# Mutating a nanobody against the Xylella fastidiosa antirestriction protein

The target was the antirestriction protein from Xylella fastidiosa: MNTPKNPITVSEVPEGDLGFMLTQLREDLIIRSESVICIWMRRLCKHYSGALWHYYRLSNGGFYMAPDLDELLEIQVDGNGFNGKMSADAAGIVATLFGLNHLVTEVAERDAVEVLIKRHELLYEFAIGHPEATAIFDAID

The starting nanobody, numbered sequentially along its chain, was: QLQLVESGGGLVQAGGSMRLSCAASRNVFFYEMGWHRQAPGKQRELVAKIFYLKTDYADSVKGRFTISRDNTKNTVYLQMNSLKVEDTAVYYCAAILPPSGRTYWGQGTQVTVSS

Co-folded model of the target and the binder:
Amino acid sequence: MNTPKNPITVSEVPEGDLGFMLTQLREDLIIRSESVICIWMRRLCKHYSGALWHYYRLSNGGFYMAPDLDELLEIQVDGNGFNGKMSADAAGIVATLFGLNHLVTEVAERDAVEVLIKRHELLYEFAIGHPEATAIFDAID
Amino acid sequence: QLQLVESGGGLVQAGGSMRLSCAASRNVFFYEMGWHRQAPGKQRELVAKIFYLKTDYADSVKGRFTISRDNTKNTVYLQMNSLKVEDTAVYYCAAILPPSGRTYWGQGTQVTVSS
């Protein structure tokens, strides 16, 4: 297997770590980001009916959210015609990428936009090494 | 699928300025966006690219050309200042998704710099 040098590791953020997202985004954008990412999941996955979500911390400084589901999710992306199955983990990465991109188009302040762009880039870098990278990048292409 | 349409080219006098636009049919934030050019009888060459907050330029255009984008309009720009006759070429917009290498090209816009 081709493994990138200095691979990016991932760990689940414990439920008790209430300050994690303040390290990632400006406080007023945290609630909005959760909302937008969930909206994107519902848009991407027609059979999605809700789940508990977890935050994941990346060793490069990024994050994503993913639902706590064990089944493969059917993901359909209207804009590019992607239709395929992936784990809830991969689907969460896709939803987070789309959600962060959505927020970039909404926010006027340059400083806040640059933070969003950086979080997106860090997640993008992680996704390159993900076991389901092909599906993830086909979904966002 | 992804469609790229360049505009803004034309005839300009040496020393002048011109701005090219590349309109994308959908969001291109995930892509490395670039401008390439091809002069008659020459190979297509990279002029400028932008990926996230990082930009890069060919040595021949540094300090004269600026790539930028407006994510709300799905549009990438090339501001060209201090134009030289050597900048005469067809300019192409490109979008590349780096992991797959898949590349989308526009049809090109002619830039002609007269002395």

Nothing here was measured experimentally; all structures and binding effects are computational predictions.

## Step 1: L97F and P99Y

Together, L97F and P99Y were predicted to stabilize the complex. Both sat in the binder's CDR3. Leu97 had rested against the target's Phe137 and Asp141, and the larger Phe97 also reached Ile140. Pro99 had packed against the target's Tyr124, Ile128 and Phe137. Tyr99 kept Ile128 and Phe137, extended to Ala133 and Thr134, and met Tyr124 through a backbone hydrogen bond.

Elsewhere, the binder's Arg26 and Arg102 lost polar links to target Asp141, and its Phe30 lost a backbone hydrogen bond to Tyr124. Wider aromatic coverage of this largely hydrophobic helical surface probably outweighed those losses, though the step did not separate the mutations. This variant became the template, the best design so far and the base for further mutations.

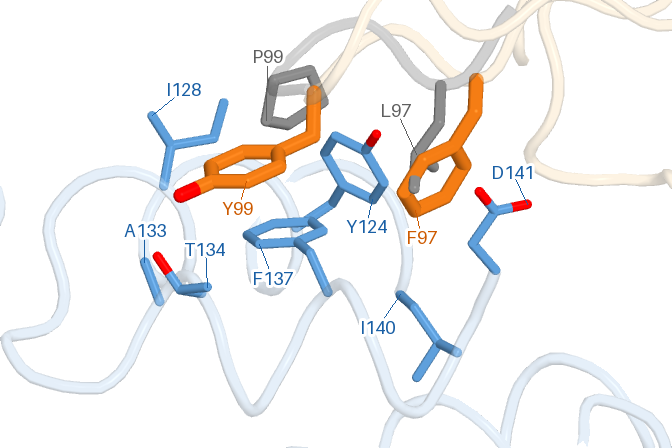
L97F and P99Y are shown with old side chains in gray, new ones in orange, and target residues including Tyr124, Ile128, Phe137 and Ile140 in blue. Each close-up shows one of several predicted models, with close polar atoms joined by dashes; some don't hold up in repeat predictions, and the text doesn't count them.

## Step 2: F51R and T55I

In silico, F51R with T55I raised affinity for the target. Neither CDR2 position had held a steady target contact in the template. Afterward, Arg51 only grazed the target's Tyr124, and Ile55 still had no lasting contact.

Farther away, binder Arg26 gained packing against target Asn80 and recovered its hydrogen bond to the Asp141 backbone, while binder Pro98 settled against Tyr124. The mutated residues' own contacts did not explain the gain, so it may have been indirect. Both mutations were carried forward.

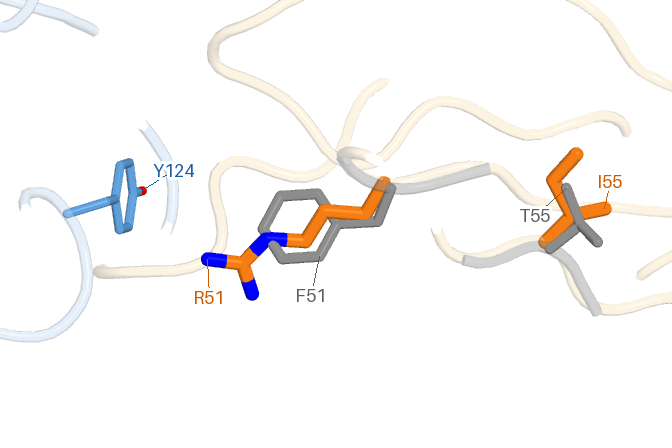
F51R and T55I are shown with the target's Tyr124.

## Step 3: Y99H

The computed effect of Y99H was weaker binding. His99 preserved the backbone hydrogen bond to target Tyr124 and the packing against Phe137, but no longer reached Ile128 or Ala133. The binder's Arg26 also lost its hold on Asn80 and Asp141, and its Phe30 came away from target Asn101.

Histidine is smaller and more polar than tyrosine, so it probably covered this nonpolar patch less well. The template kept Tyr99.

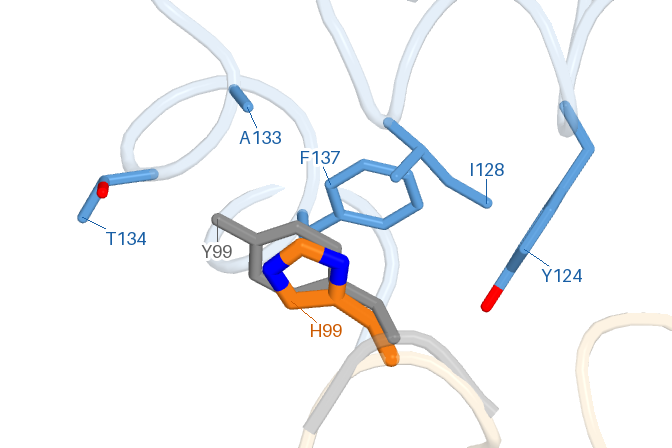
Y99H is shown with the target's Tyr124, Ile128, Ala133, Thr134 and Phe137.

## Step 4: F30Y and F97N

The takeaway for F30Y with F97N was that predicted binding deteriorated. In CDR1, Phe30 had nestled among the target's Phe98, Asn101, His120 and Ile140. Tyr30 instead packed against Tyr124 and Ile140, with hydrogen bonds to Asp141 and to the backbone of Ile140 and Asp141. In CDR3, Asn97 gave up the phenyl ring's packing and merely brushed target Tyr124 and Asp141.

Salt bridges appeared from binder Arg26 to target Asp141 and from binder Arg51 to target Glu125, while Arg26's earlier contacts and binder Tyr31's packing on Asp141 vanished. The new polar contacts apparently could not replace the lost hydrophobic ones. Neither mutation was kept.

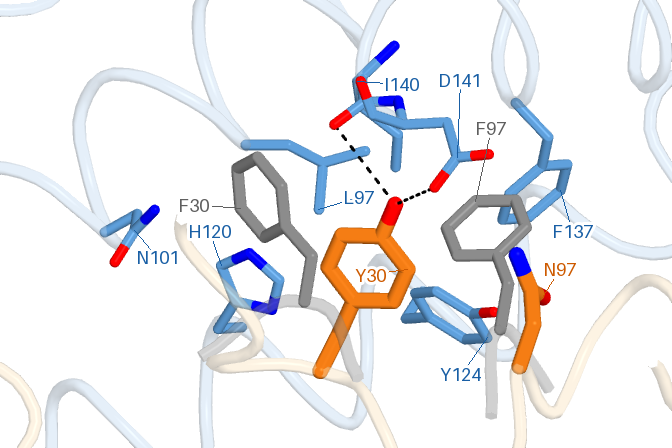
F30Y and F97N are shown with target residues including Asn101, His120, Tyr124, Phe137, Ile140 and Asp141.

## Step 5: F30Y and R102W

The modelled outcome of F30Y with R102W was a greatly destabilized complex. In the template, Phe30 had packed against the target's Phe98, Asn101, His120 and Ile140, and CDR3's Arg102 had lightly touched Asp141. The variant could not be placed reliably on the target, so its contacts were unknown. A hydroxyl in tight surroundings or a bulky indole beside a carboxylate could each have been costly. The template stayed as it was.

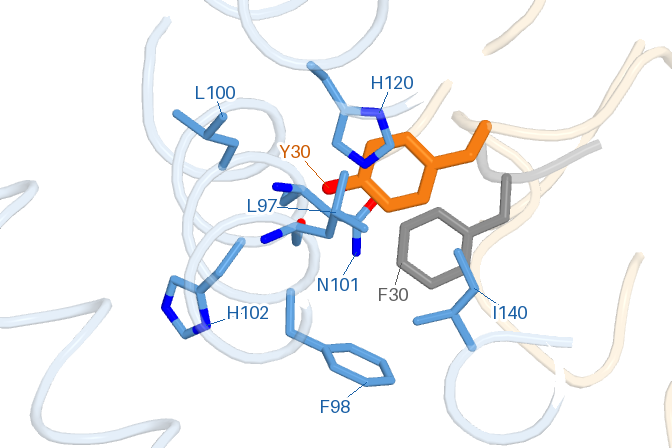
F30Y is shown laid onto the template's pose, with target residues including Phe98, Asn101, His120 and Ile140.

## Step 6: R102N

In silico, R102N did not appreciably alter affinity. Where Arg102 had only skimmed the target's Asp141, Asn102 formed a hydrogen bond to it. Exposed hydrogen bonds compete with water, which may be why this one brought no clear gain. The result also suggested that the position did not need a positive charge. Arg102 remained in the template.

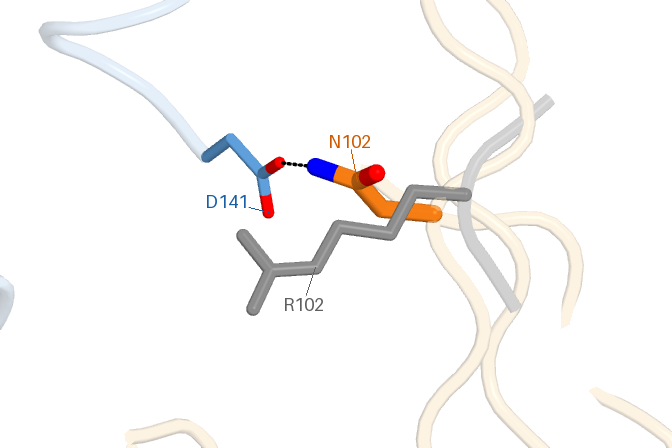
R102N is shown with the target's Asp141.

## Step 7: F29Y and Y99P

The expected effect of F29Y with Y99P was much weaker binding. CDR1's Phe29 had lain against the target's Asn101, Val104, Ile117 and His120, whereas Tyr29 retained only Asn101 and Ile117. Restoring proline at binder position 99 left packing on target Tyr124 and Phe137, but removed the backbone hydrogen bond and the reach to Ile128 and Ala133. Target Tyr124 also gained contact with binder Tyr52 and lost it with Pro98.

Both mutated sites covered less hydrophobic surface, so either could have contributed. The pair was dropped.

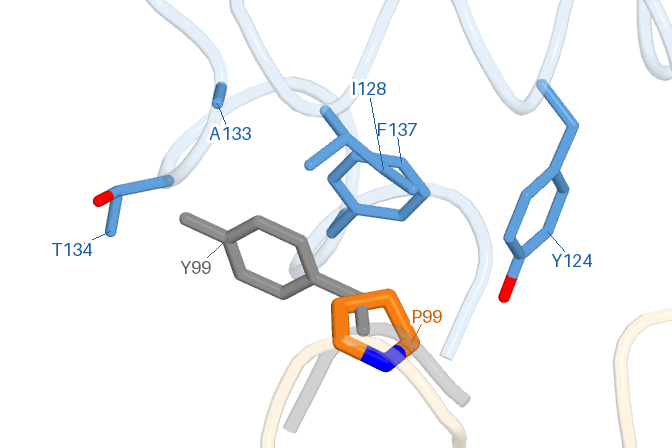
Y99P is shown with the target's Tyr124, Ile128, Ala133, Thr134 and Phe137.

## Step 8: F97Y

For F97Y, the takeaway was a sharp decline in predicted binding. Tyr97 still packed against the target's Phe137 and Asp141 and added a hydrogen bond to the Phe137 backbone, but it lost Ile140. More distant contacts went too: binder Asn27 with target Asn101, binder Phe29 with target His120, and binder Asn71 with target Val104.

The only chemical difference was a hydroxyl, and accommodating it may have shifted the whole nanobody. The template kept Phe97.

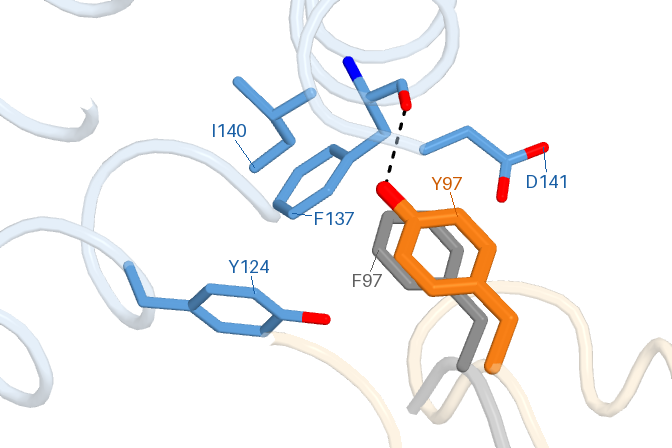
F97Y is shown with the target's Tyr124, Phe137, Ile140 and Asp141.

## Step 9: F97I

F97I was predicted to destabilize the complex severely. Ile97 packed only against target Asp141, losing Phe137 and Ile140. Binder Arg26 gained a salt bridge to Asp141 but left Asn80, and the binder's Phe30 and Tyr31 lost packing on the target's Phe98 and Asp141, respectively.

Hydrophobicity alone was evidently not enough, since a short, branched side chain probably lacked the reach and flat face of the phenyl ring. The mutation was not kept.

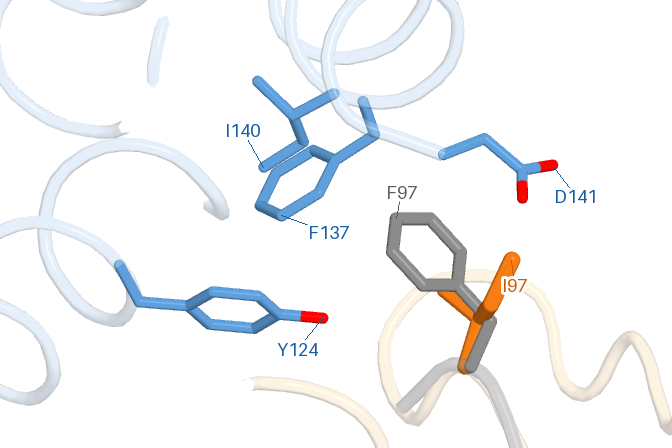
F97I is shown with the target's Tyr124, Phe137, Ile140 and Asp141.

## Step 10: F97M and Y99R

In silico, F97M with Y99R lowered affinity drastically. The pair removed the CDR3 rings that had covered the target's Ile128, Ala133, Phe137 and Ile140, and no trustworthy binding geometry emerged. A flexible methionine and a charged arginine were plausibly poor substitutes on that nonpolar surface, although their separate effects were unknown. The template was unchanged.

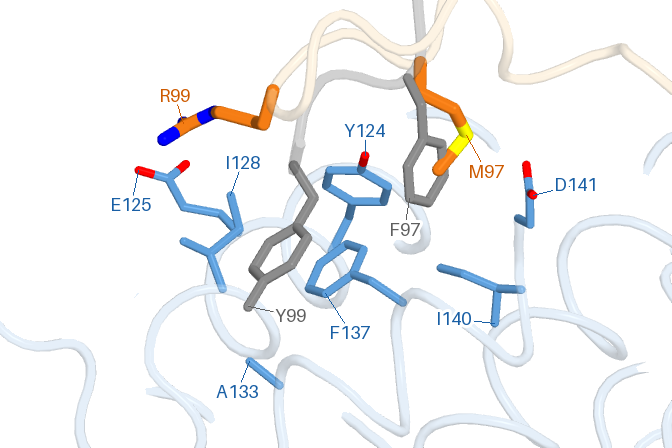
F97M and Y99R are shown with target residues including Tyr124, Glu125, Ile128, Phe137 and Ile140.

## Step 11: Y52R and L53K

The computed effect of Y52R with L53K was far weaker binding. In CDR2, Tyr52 had packed against the target's Ile117, His120 and Glu121 and hydrogen-bonded to His120, while Leu53 had leaned on Glu114 and Ile117. The variant's placement was too uncertain to assign contacts.

Positive charges might look like natural partners for those glutamates, but the result suggested that packing around Ile117 mattered more. Neither mutation was carried forward.

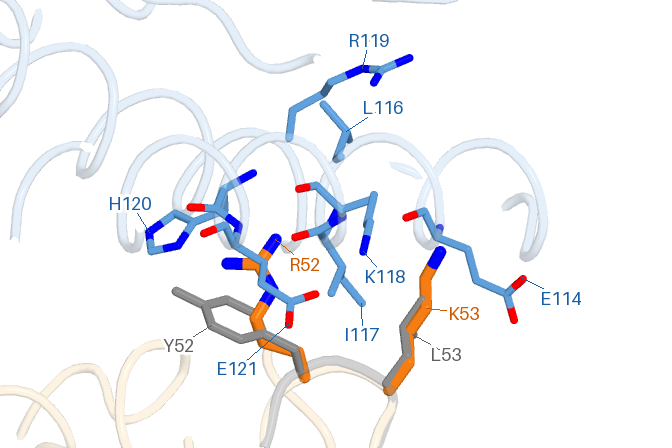
Y52R and L53K are shown laid onto the template's pose, with target residues including Glu114, Ile117, His120 and Glu121.

## Step 12: F30V

The takeaway for F30V was that predicted binding improved. Phe30 had packed against the target's Phe98, Asn101, His120 and Ile140, whereas Val30 made only glancing contact with Asn101, His120, Tyr124 and Ile140. The binder's Arg26 and Pro98 also stopped packing on target Asn80 and Tyr124, respectively.

These thinner contacts did not explain the improvement. One possibility was that the ring had been crowded and a smaller nonpolar residue relieved the strain, which would also fit the poor showing of both Tyr30 variants. Val30 joined the template.

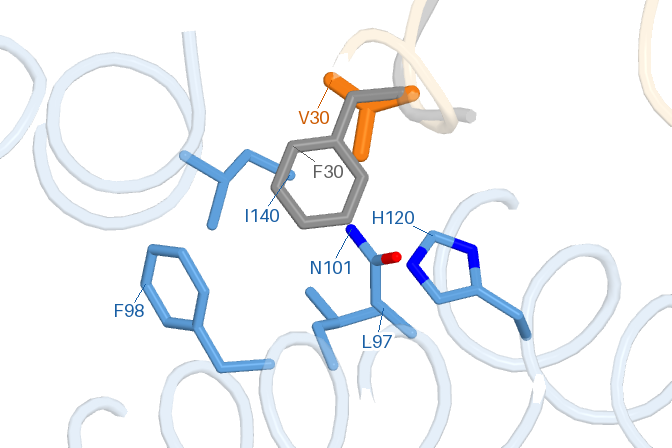
F30V is shown with the target's Leu97, Phe98, Asn101, His120 and Ile140.

## Step 13: P98A

P98A left the modelled stability of the complex essentially unchanged. Both proline and alanine at this CDR3 position only grazed the target's Tyr124. Despite lying between binder Phe97 and Tyr99, the proline ring seemed to contribute little through either contact or rigidity. The template retained Pro98.

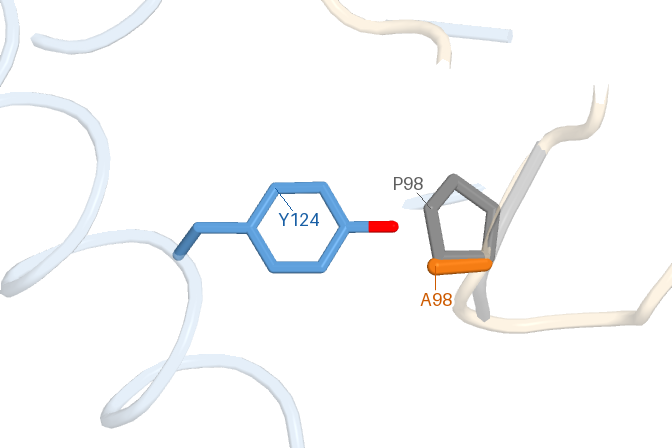
P98A is shown with the target's Tyr124.

## Step 14: R102I

In silico, R102I lowered affinity steeply. Arg102 had made only marginal contact with target Asp141, yet the variant had no dependable bound arrangement, so contacts could not account for the size of the loss.

Asparagine had been tolerated here, while tryptophan had been part of a much poorer pair. The position may therefore need a polar residue, either to sit near the carboxylate or to preserve the shape of CDR3. Arg102 stayed.

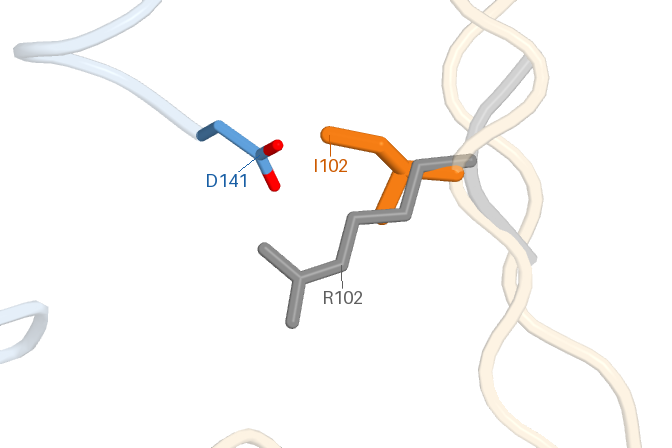
R102I is shown laid onto the template's pose, with the target's Asp141.

## Step 15: F97W and Y104R

The expected effect of F97W with Y104R was much weaker binding. Phe97 had fitted against the target's Phe137, Ile140 and Asp141, and Tyr104, at the end of CDR3, had hydrogen-bonded to Asp141. The variant yielded no reliable structure of the complex. Tryptophan may have been too large for a site that had not tolerated tyrosine, but Arg104 could also have been responsible. Both were discarded.

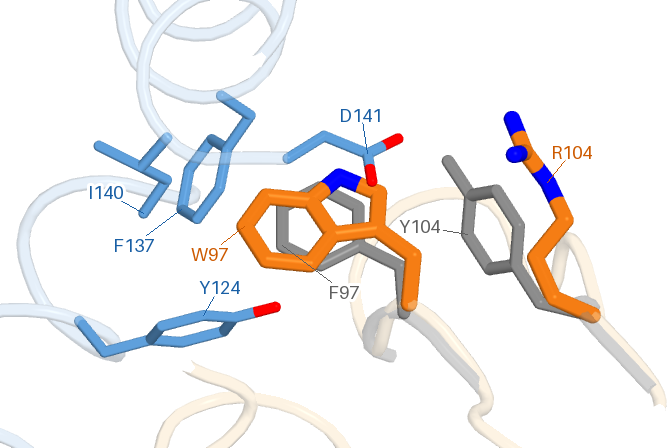
F97W and Y104R are shown laid onto the template's pose, with the target's Tyr124, Phe137, Ile140 and Asp141.

## Step 16: R26K and Y104F

With R26K and Y104F, predicted binding held steady. CDR1's Arg26 had brushed the target's Gly79, Asn80 and Asp141, and Lys26 stayed loosely near Asn80 and Asp141. Phe104, lacking the hydroxyl, lost the hydrogen bond to Asp141.

Binder Tyr31 also stopped packing on that aspartate, while binder Arg102 formed a salt bridge to it, which may have compensated. The template was kept.

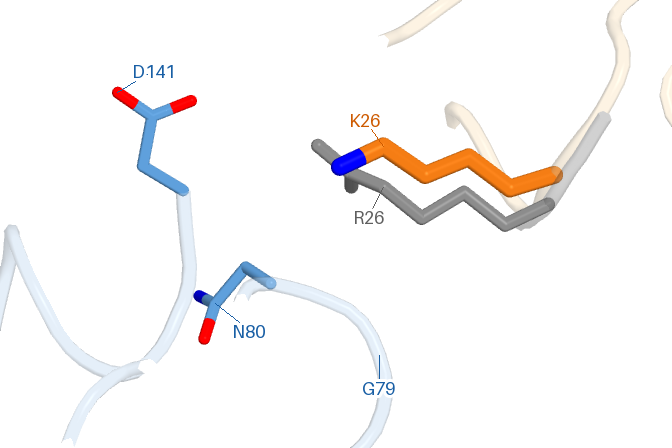
R26K is shown with the target's Gly79, Asn80 and Asp141.

## The best design and what the predictions favored

The best design carried F30V, F51R, T55I, L97F and P99Y. It was predicted to bind far better than the starting nanobody, with a confidently modelled interface.

Its sequence was: QLQLVESGGGLVQAGGSMRLSCAASRNVFVYEMGWHRQAPGKQRELVAKIRYLKIDYADSVKGRFTISRDNTKNTVYLQMNSLKVEDTAVYYCAAIFPYSGRTYWGQGTQVTVSS

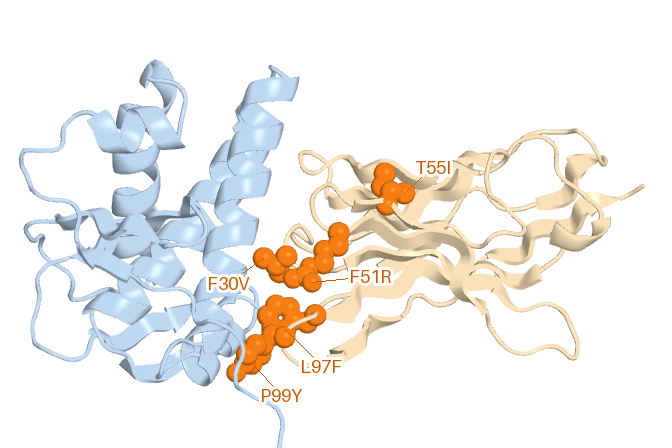
The whole final complex is shown with the target in pale blue, the binder in pale orange, and side chains that differ from the start as orange spheres.

The predictions favored aromatic packing on the target's helices. In CDR3, that meant phenylalanine at position 97 against target Phe137, Ile140 and Asp141, and tyrosine at 99 reaching Ile128 and Ala133. Around target Ile117, they favored keeping the binder's aromatic Phe29 and Tyr52 and its aliphatic Leu53, though these were changed only in double mutants. A small nonpolar valine was preferred to phenylalanine at binder position 30, while Arg51 and Ile55 helped as a pair for unclear reasons.

Binder Asn27, Asn71 and Thr72 supplied further contacts with target Asn101, Val104 and Thr105, respectively, but were never varied. Binder Tyr31 and Tyr104 hydrogen-bonded to target Asp141, although the Tyr104 bond appeared replaceable. Nearby, position 102 did best with a polar side chain, charged or not.

The predictions argued against tyrosine or isoleucine at binder position 97, a shorter ring at 99, hydrophobic residues at 102, and paired positive charges at 52 and 53. Above all, they disfavored giving up the snug fit of the CDR3 rings in exchange for extra hydrogen bonds or salt bridges.